# Shaping a minibinder against a ferric uptake regulation protein

The target was the ferric uptake regulation protein of a Phycisphaerae bacterium, from a family of metal-sensing transcription regulators. Its site was a largely helical surface mixing charged, polar and hydrophobic side chains.

Target sequence: MTPTDPISALPKAQSMAPLCSVFRRYLKSQGLKYTTERADVLDAIIARDGLFEAEELLLELRKRGQRVSKATTYRTINLLQNAGIIVQALFDSKQSHYQLIYGKEPRDHMVCMKTGRLVEFQSAELTVLRNRICKELGWLPVGHRFQIYAVSPEGQAGKTR

Starting binder, 63 residues: HLTEEEHNALFQELAVRLEALERRAEAASGEAMARFERIFAQFLHYDEQGDLPRFERILDAIQ

Backbone model:
């Protein structure tokens, strides 16, 4: 059922703790408990895979029959941000979007300063650089978010938003 | 200006108070819930502006 894979025996098996264990450890460091409500919020975030708004998360929790209050949901999002598990994405003027970054491939973004066009990208080179910097400083990498502000080809040609 | 740690601590304190207010509003009426929703919108607004101490004063005044 769980035969030992030679790859699973490598140091890589020690690189990432399970997400719930990371959050539980963070909560303990803050004198807080891993409650059912906090677990429900985290599970809903994991299931969405990608960007989410707090209001979308609230709707998902209600569809699951989980009565997590609005205040508790926002509090848990704040705790997850402080733990480095999710980050706030700054794509839009007023709507807060969040993204699960712990244990995920980074999803970086570029925004055109003239047209407002948003382009998602990934770069293995950025990940390697992040890991090297963390190692040189003695830090454990848990994610990154790289946002480029630039001018798109259409913006260079005179298009505006 | 609050440090990041002070901001997060205040956020958590206010969120606990808002959790209790939400429970009372749910038990009371739809009108009470509508009022709670407006109060919570103010919380998010002042959090975004980096001015949770001002929201704390507002919340103190209505409790």
């Amino acid at each position: 059922m769980t035969p030992t894979d030679p790859i699973s025996a490598l140091p890589k098996a020690q690189s990432m703790a399970p997400l719930c264990s990371v959050f539980r450890r963070y909560l303990k460091s803050q004198g807080l408990k891993y409650t059912t409500e906090r677990a429900d919020v985290l599970d809903a975030i994991i299931a969405r895979d990608g960007l989410f708004e707090a209001e979308e998360l609230l709707l998902e929790l209600r569809k699951r029959g989980q009565r997590v209050s609005k205040a508790t949901t926002y509090r848990t999002i704040n705790l997850l941000q402080n733990a480095g598990i999710i980050v706030q994405a700054l794509f839009d003027s007023k709507q807060s979007h969040y993204q699960l970054i712990y244990g995920k491939e980074p999803r970086d973004h570029m925004v055109c300063m003239k047209t407002g066009r948003l382009v998602e990208f990934q770069s293995a080179e950025l990940t390697v650089l992040r890991n090297r910097i963390c190692k040189e400083l003695g830090w454990l990498p848990v994610g990154h978010r790289f946002q480029i502000y630039a001018v798109s080809p259409e913006g260079q040609a005179g298009k505006t938003r | 200006h609050l440090t990041e740690e002070e901001h997060n601590a205040l956020f958590q304190e206010l969120a606990v108070r808002l959790e209790a207010l939400e429970r009372r509003a749910e038990a009371a009426s739809g009108e009470a819930m509508a009022r709670f929703e407006r109060i919570f919108a103010q919380f998010l607004h002042y959090d975004e502006q980096g001015d949770l101490p001002r929201f704390e004063r507002i919340l103190d005044a209505i409790q």

On the binder's first helix, N8, F11, Q12, A15 and V16 lay along the target stretch from Y74 to N82, while E19 paired with target R75 and E22 hydrogen-bonded to the target's backbone. On its second helix, E37 paired with target K70, and F40 and L44 rested against target Y74.

All structures and binding outcomes here came from computational prediction, not measurement. Each step applied one or more swaps to the working design, the best one so far.

## 1. F11H + F40E + E48D

F11H + F40E + E48D was predicted to diminish binding sharply. Both phenylalanines had leaned on target Y74, whereas binder E48 was peripheral, and the variant could not be placed reliably. Losing hydrophobic cover was a plausible cause, though no swap was isolated.

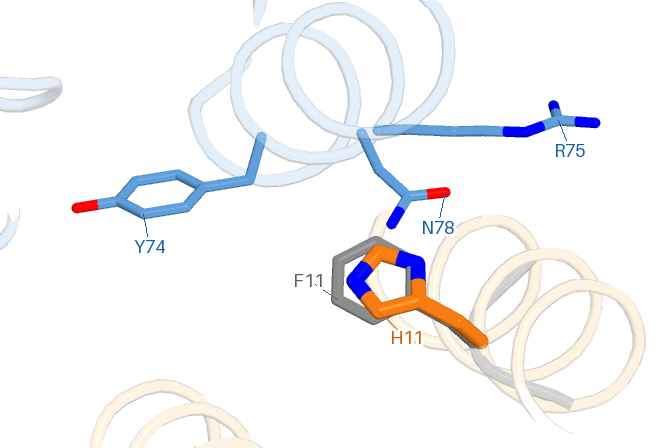
F11H overlaid on the earlier pose, with the old side chain gray, the new one orange, and target Y74, R75 and N78 blue. These views use one predicted model apiece and draw its polar contacts as dashes; only those that persist from model to model count as bonds in the text.

## 2. F11Y + A15L + V16A

With F11Y + A15L + V16A, the modelled interface improved. Binder L15 reached target Y74 as well as R75, perhaps filling space that alanine left open. Y11 kept contact with target N78 but not Y74, A16 only grazed target R75, and binder N8 gained a hydrogen bond to target N78. All three swaps entered the working design.

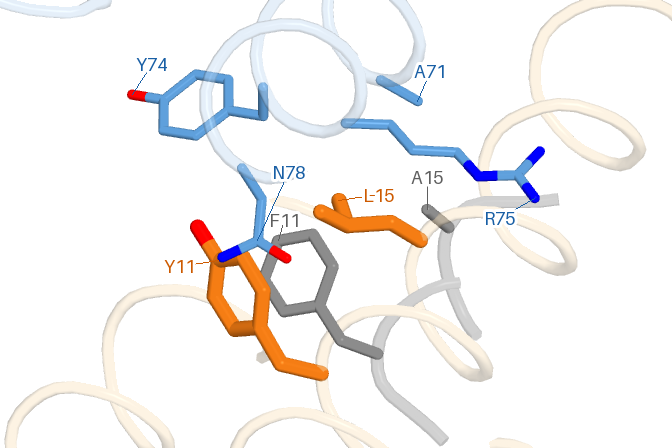
A15L and F11Y beside target A71, Y74, R75 and N78.

## 3. Y11F + A16V

Predicted binding was much weaker after Y11F + A16V. Valine regained contact with target R75, but F11 scarcely reached target N78, and binder N8 lost its hydrogen bond to target N82. The tyrosine hydroxyl may have mattered, or valine may have fitted poorly beside binder L15.

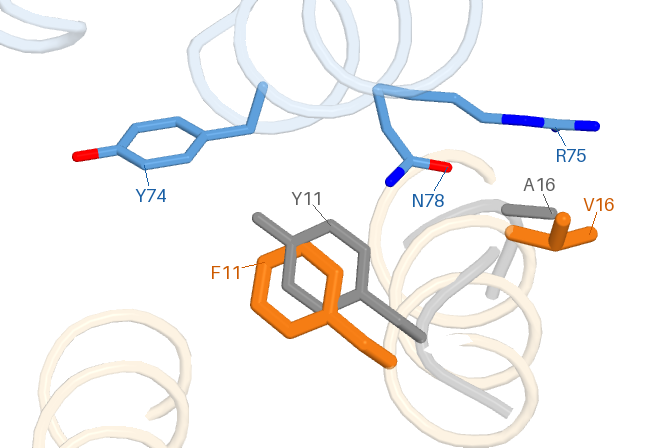
Y11F and A16V near target Y74, R75 and N78.

## 4. Y11H + L44S

Y11H + L44S was predicted to destabilize the complex severely. Y11 had rested on target N78 and L44 on target Y74; with their replacements, no dependable binding arrangement emerged. The smaller, polar side chains probably offered too little packing surface.

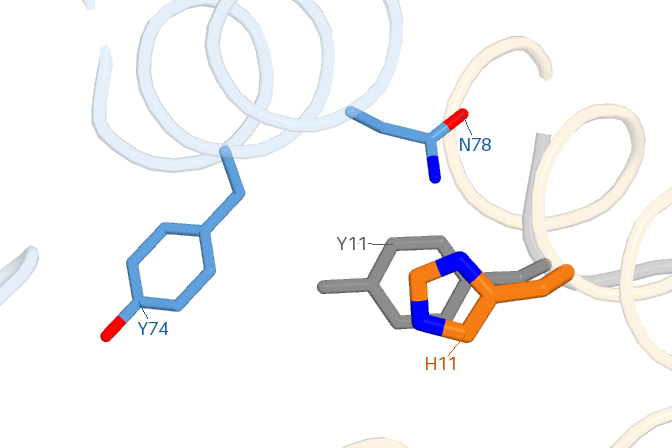
Y11H with target Y74 and N78.

## 5. A16H + L44Y

By the model, A16H + L44Y made the design far less likely to bind. Binder A16 had brushed target R75 and L44 had met target Y74, but the variant's placement was uncertain. Either new ring may have been too bulky for its position.

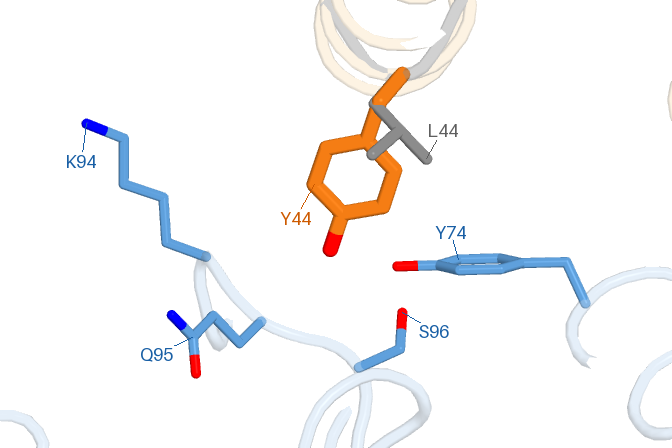
L44Y superimposed on the earlier pose, near target Y74, K94, Q95 and S96.

## 6. R23K + D47H

R23K + D47H was predicted to boost binding, and both swaps were kept. Lysine preserved arginine's salt bridge to target E37, while neither side chain at binder position 47 touched the target consistently. Binder L15 and E22 gained packing against target N78 and A71 respectively, but binder N8 and Q12 lost hydrogen bonds. These mixed changes did not clearly explain the gain.

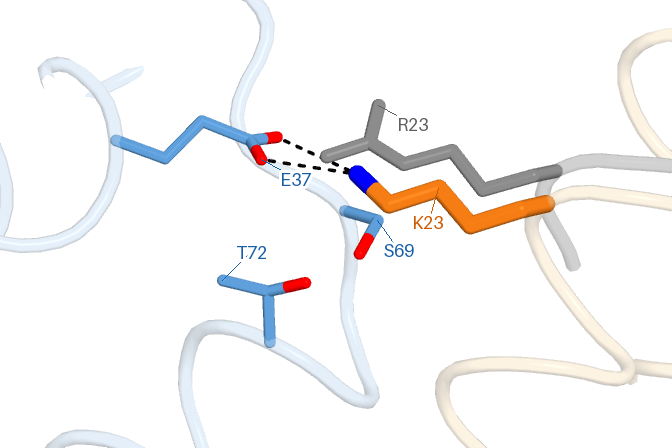
R23K alongside target E37, S69 and T72.

## 7. E22D + E26K + L44P

The modelled interface deteriorated greatly with E22D + E26K + L44P. The shorter D22 still hydrogen-bonded to target S69 but no longer to the backbone of K70 and A71, while position 26 stayed peripheral. Proline gave up contact with target Y74 and may have distorted the second helix, where binder E37 lost its salt bridge.

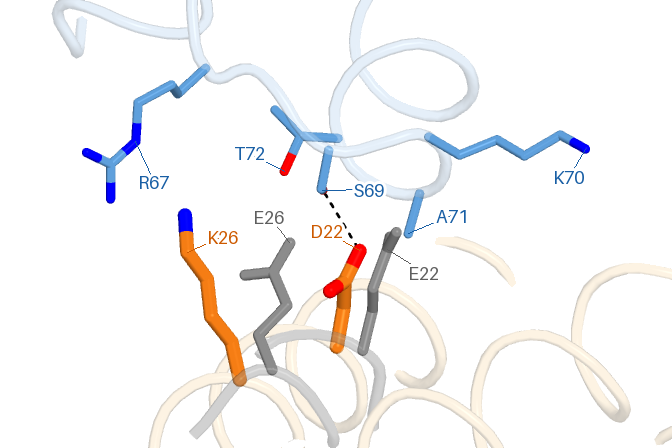
E22D and E26K with target R67, S69, K70, A71 and T72.

## 8. F40R

F40R alone made predicted binding far weaker. The phenylalanine had covered target K70, A71 and Y74, and arginine yielded no convincing complex. This patch seemed to favor a hydrophobic ring, and a positive charge beside target K70 probably added repulsion.

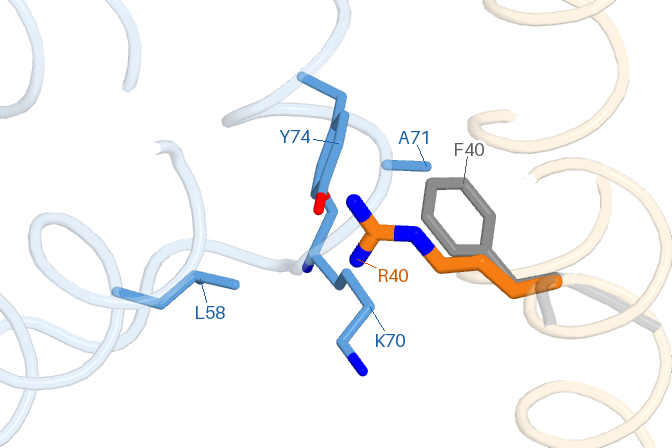
F40R laid over the earlier pose, with target L58, K70, A71 and Y74.

## 9. E22W

E22W was predicted to destabilize the complex markedly. Glutamate had hydrogen-bonded to target S69 and the backbone of K70 and A71; with tryptophan, the binder found no reliable position. Carboxylates suit the exposed backbone NH groups at the start of a helix, a role the bulky indole presumably could not fill.

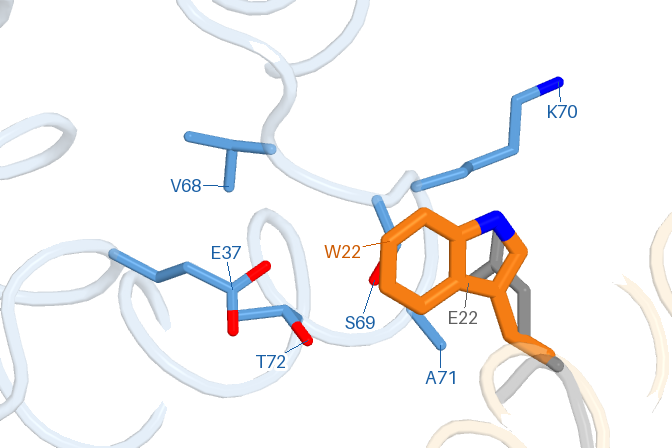
E22W on the earlier pose, near target S69, K70, A71 and T72.

## 10. E19W

With E19W, the design was much less likely to bind, by the model. E19 had combined a hydrogen bond to target T72 with a salt bridge to target R75. Tryptophan removed the charge and added bulk, either of which could explain why the complex became poorly defined.

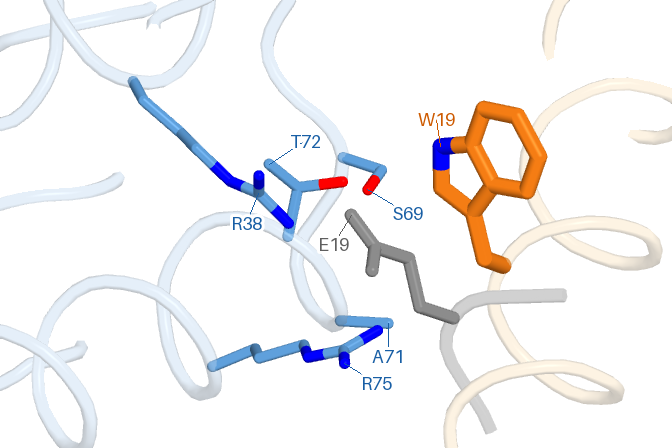
E19W among target R38, S69, A71, T72 and R75.

## 11. Y11F + F36Y + E37R

Y11F + F36Y + E37R was predicted to diminish binding greatly, and no trustworthy placement remained. Binder E37 had paired with target K70, so arginine probably turned attraction into repulsion. The swaps at Y11, against target N78, and F36, at the edge of target A71, may also have contributed.

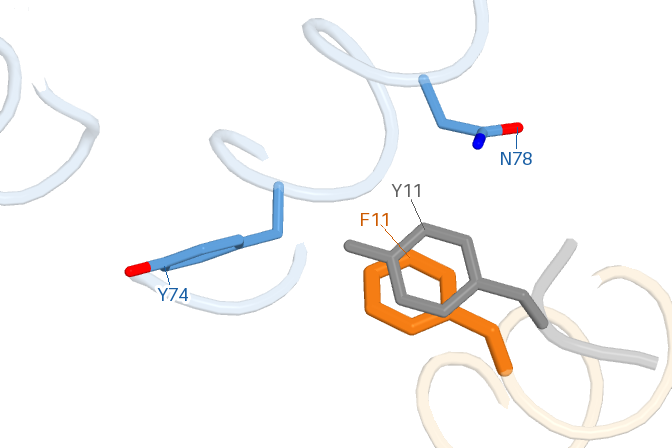
Y11F next to target Y74 and N78.

## 12. L15A + A16V + H47N

Predicted binding was essentially unchanged by L15A + A16V + H47N, so the working design stood. Alanine lost leucine's contacts with target Y74 and N78, and binder K23 lost its salt bridge. In possible compensation, binder V16 and Q12 engaged target R75, and N8 again bonded to target N82. Position 47 still had no steady partner. Valine at 16 was thus tolerable in this setting.

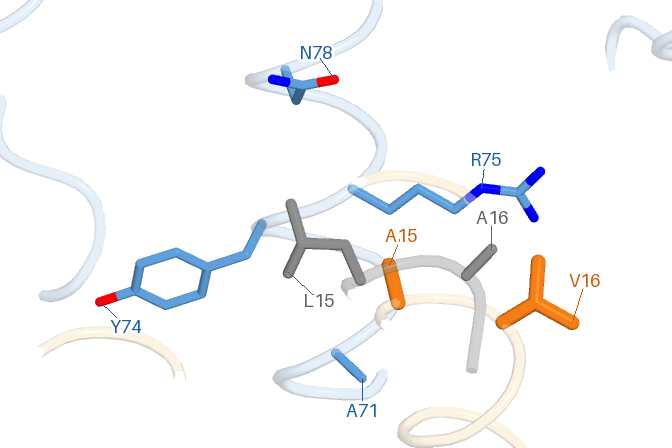
L15A and A16V facing target A71, Y74, R75 and N78.

## 13. E19W + E22D

Under E19W + E22D, the modelled interface deteriorated badly. The glutamates had held target R75 and the stretch from S69 to T72, and without them the binder could not be positioned with confidence. Shortening residue 22 evidently did not rescue E19W.

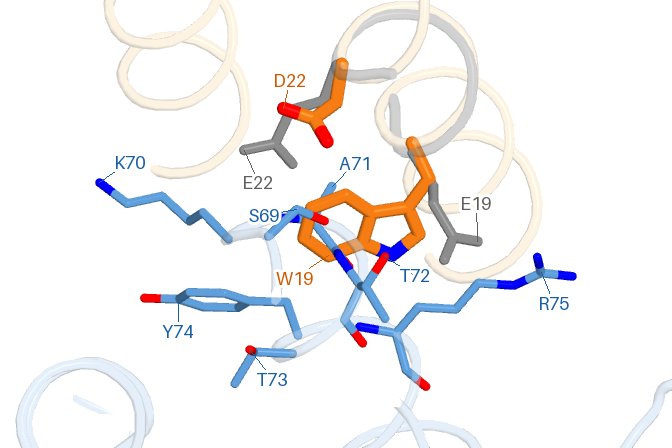
E19W and E22D overlaid on the earlier pose, with target S69 through R75.

## 14. Q12S

Q12S gave stronger predicted binding and was carried forward. Glutamine had only skimmed target Y26, Q30, N78 and N82, whereas serine hydrogen-bonded to both asparagines. Its short side chain probably held the hydroxyl at a suitable distance, with less flexibility to lose on binding.

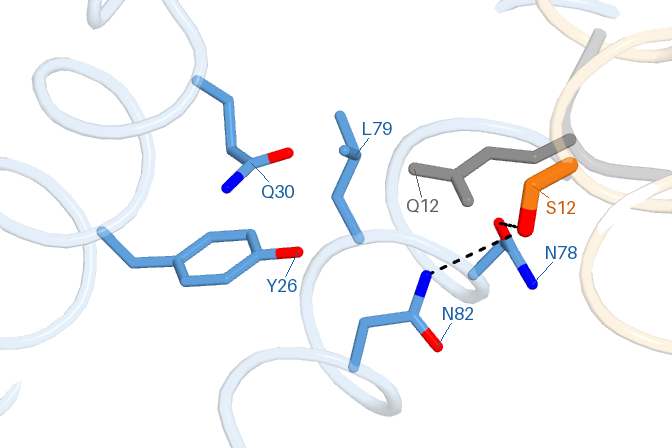
Q12S amid target Y26, Q30, N78, L79 and N82.

## 15. F40Y

F40Y was predicted to diminish binding steeply. Tyrosine retained contact with target K70 and A71 but lost Y74. Binder L44 also left target Y74, and E22 lost its bond to the target K70 backbone. Accommodating the added hydroxyl may have shifted the binder.

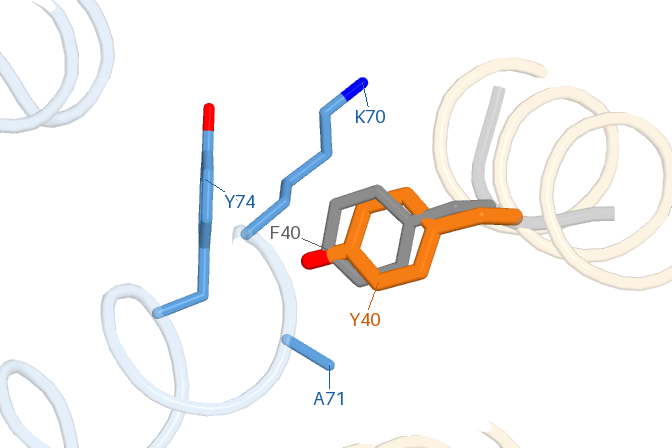
F40Y against target K70, A71 and Y74.

## 16. L15I + E22A

L15I + E22A left predicted binding far weaker, with no well-defined complex. Alanine could not reproduce glutamate's hydrogen bonds to target S69 and the neighboring backbone. Isoleucine, branching nearer the main chain, may also have fitted poorly where leucine met target Y74, R75 and N78.

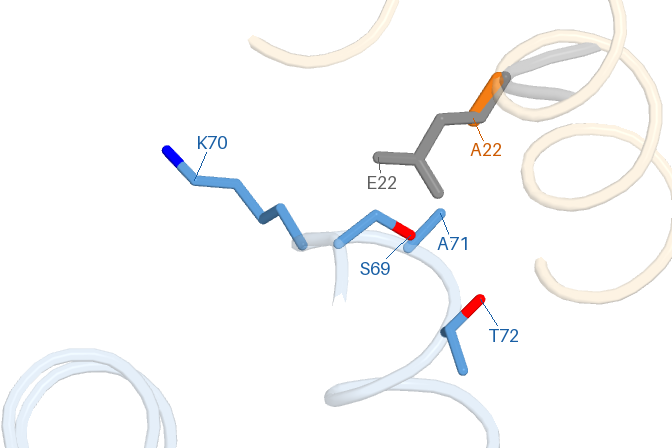
E22A placed on the earlier pose, beside target S69, K70, A71 and T72.

## 17. F40W

The modelled interface held about level with F40W, which was not adopted. Tryptophan covered target K70, A71 and Y74 as phenylalanine had, although binder S12 lost its hydrogen bond to target N82. Tolerance of this larger ring suggested that tyrosine's difficulty lay in its hydroxyl rather than its size.

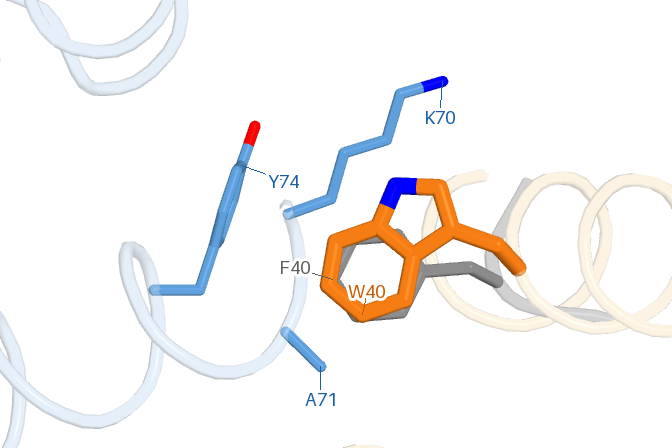
F40W with target K70, A71 and Y74.

## 18. S12D + L15I + F40L

S12D + L15I + F40L was predicted to destabilize the complex substantially, leaving its geometry uncertain. The swaps replaced the hydroxyl bonded to target N78 and N82 and reshaped two side chains resting on target Y74. Their separate effects could not be distinguished.

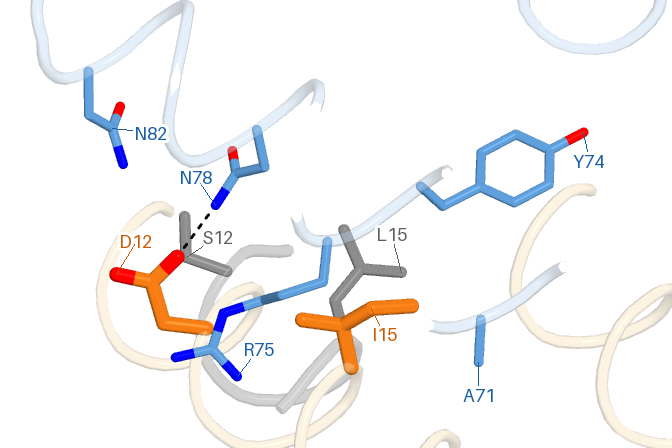
L15I and S12D near target A71, Y74, R75, N78 and N82.

## 19. E22I + F40M

By the model, the E22I + F40M variant was far less likely to bind, and no credible arrangement appeared. Isoleucine lacked the carboxylate that had engaged the target backbone, and flexible methionine lacked the flat ring that had met target Y74. Either loss might have sufficed.

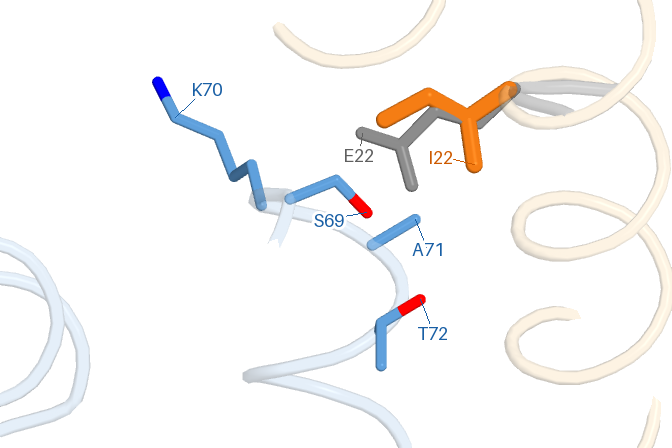
E22I superimposed on the earlier pose, with target S69, K70, A71 and T72.

## The resulting design

The best design came from step 14 and carried F11Y + Q12S + A15L + V16A + R23K + D47H. Its predicted binding was far stronger than the starting binder's, and its interface was modelled with confidence.

Final sequence: HLTEEEHNALYSELLARLEALEKRAEAASGEAMARFERIFAQFLHYHEQGDLPRFERILDAIQ

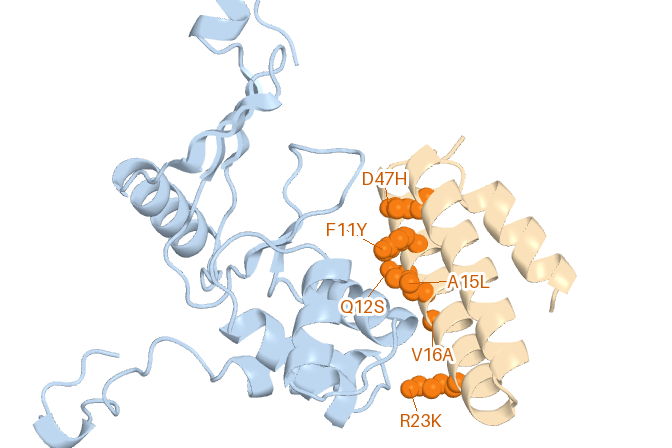
The whole final complex, with the target pale blue, the binder pale orange and side chains differing from the start as orange spheres.

## What this target wants

The predictions favored glutamates at binder positions 19 and 22. In the final model, E19 bridged to target R38 and R75 and bonded to T72, while E22 engaged target S69 and the backbone from K70 to T72. Further salt bridges joined binder K23 to target E37 and binder E37 to target K70.

For packing, they favored phenylalanine or tryptophan at binder position 40, with L15 and L44 against target Y74 and F36 against target A71, although alanine at 15 was tolerated in a combination that included V16. Near target N78 and N82, the preferred binder residues were a small hydrogen-bonding serine at 12 and, less certainly, tyrosine at 11.

The clearest things to avoid were tryptophan at binder position 19 or 22 and arginine or tyrosine at 40. Other replacements of E22, replacing Y11 or L44, isoleucine at 15 and reversing the charge of binder E37 also fared poorly in the predictions, but were tried only alongside other swaps.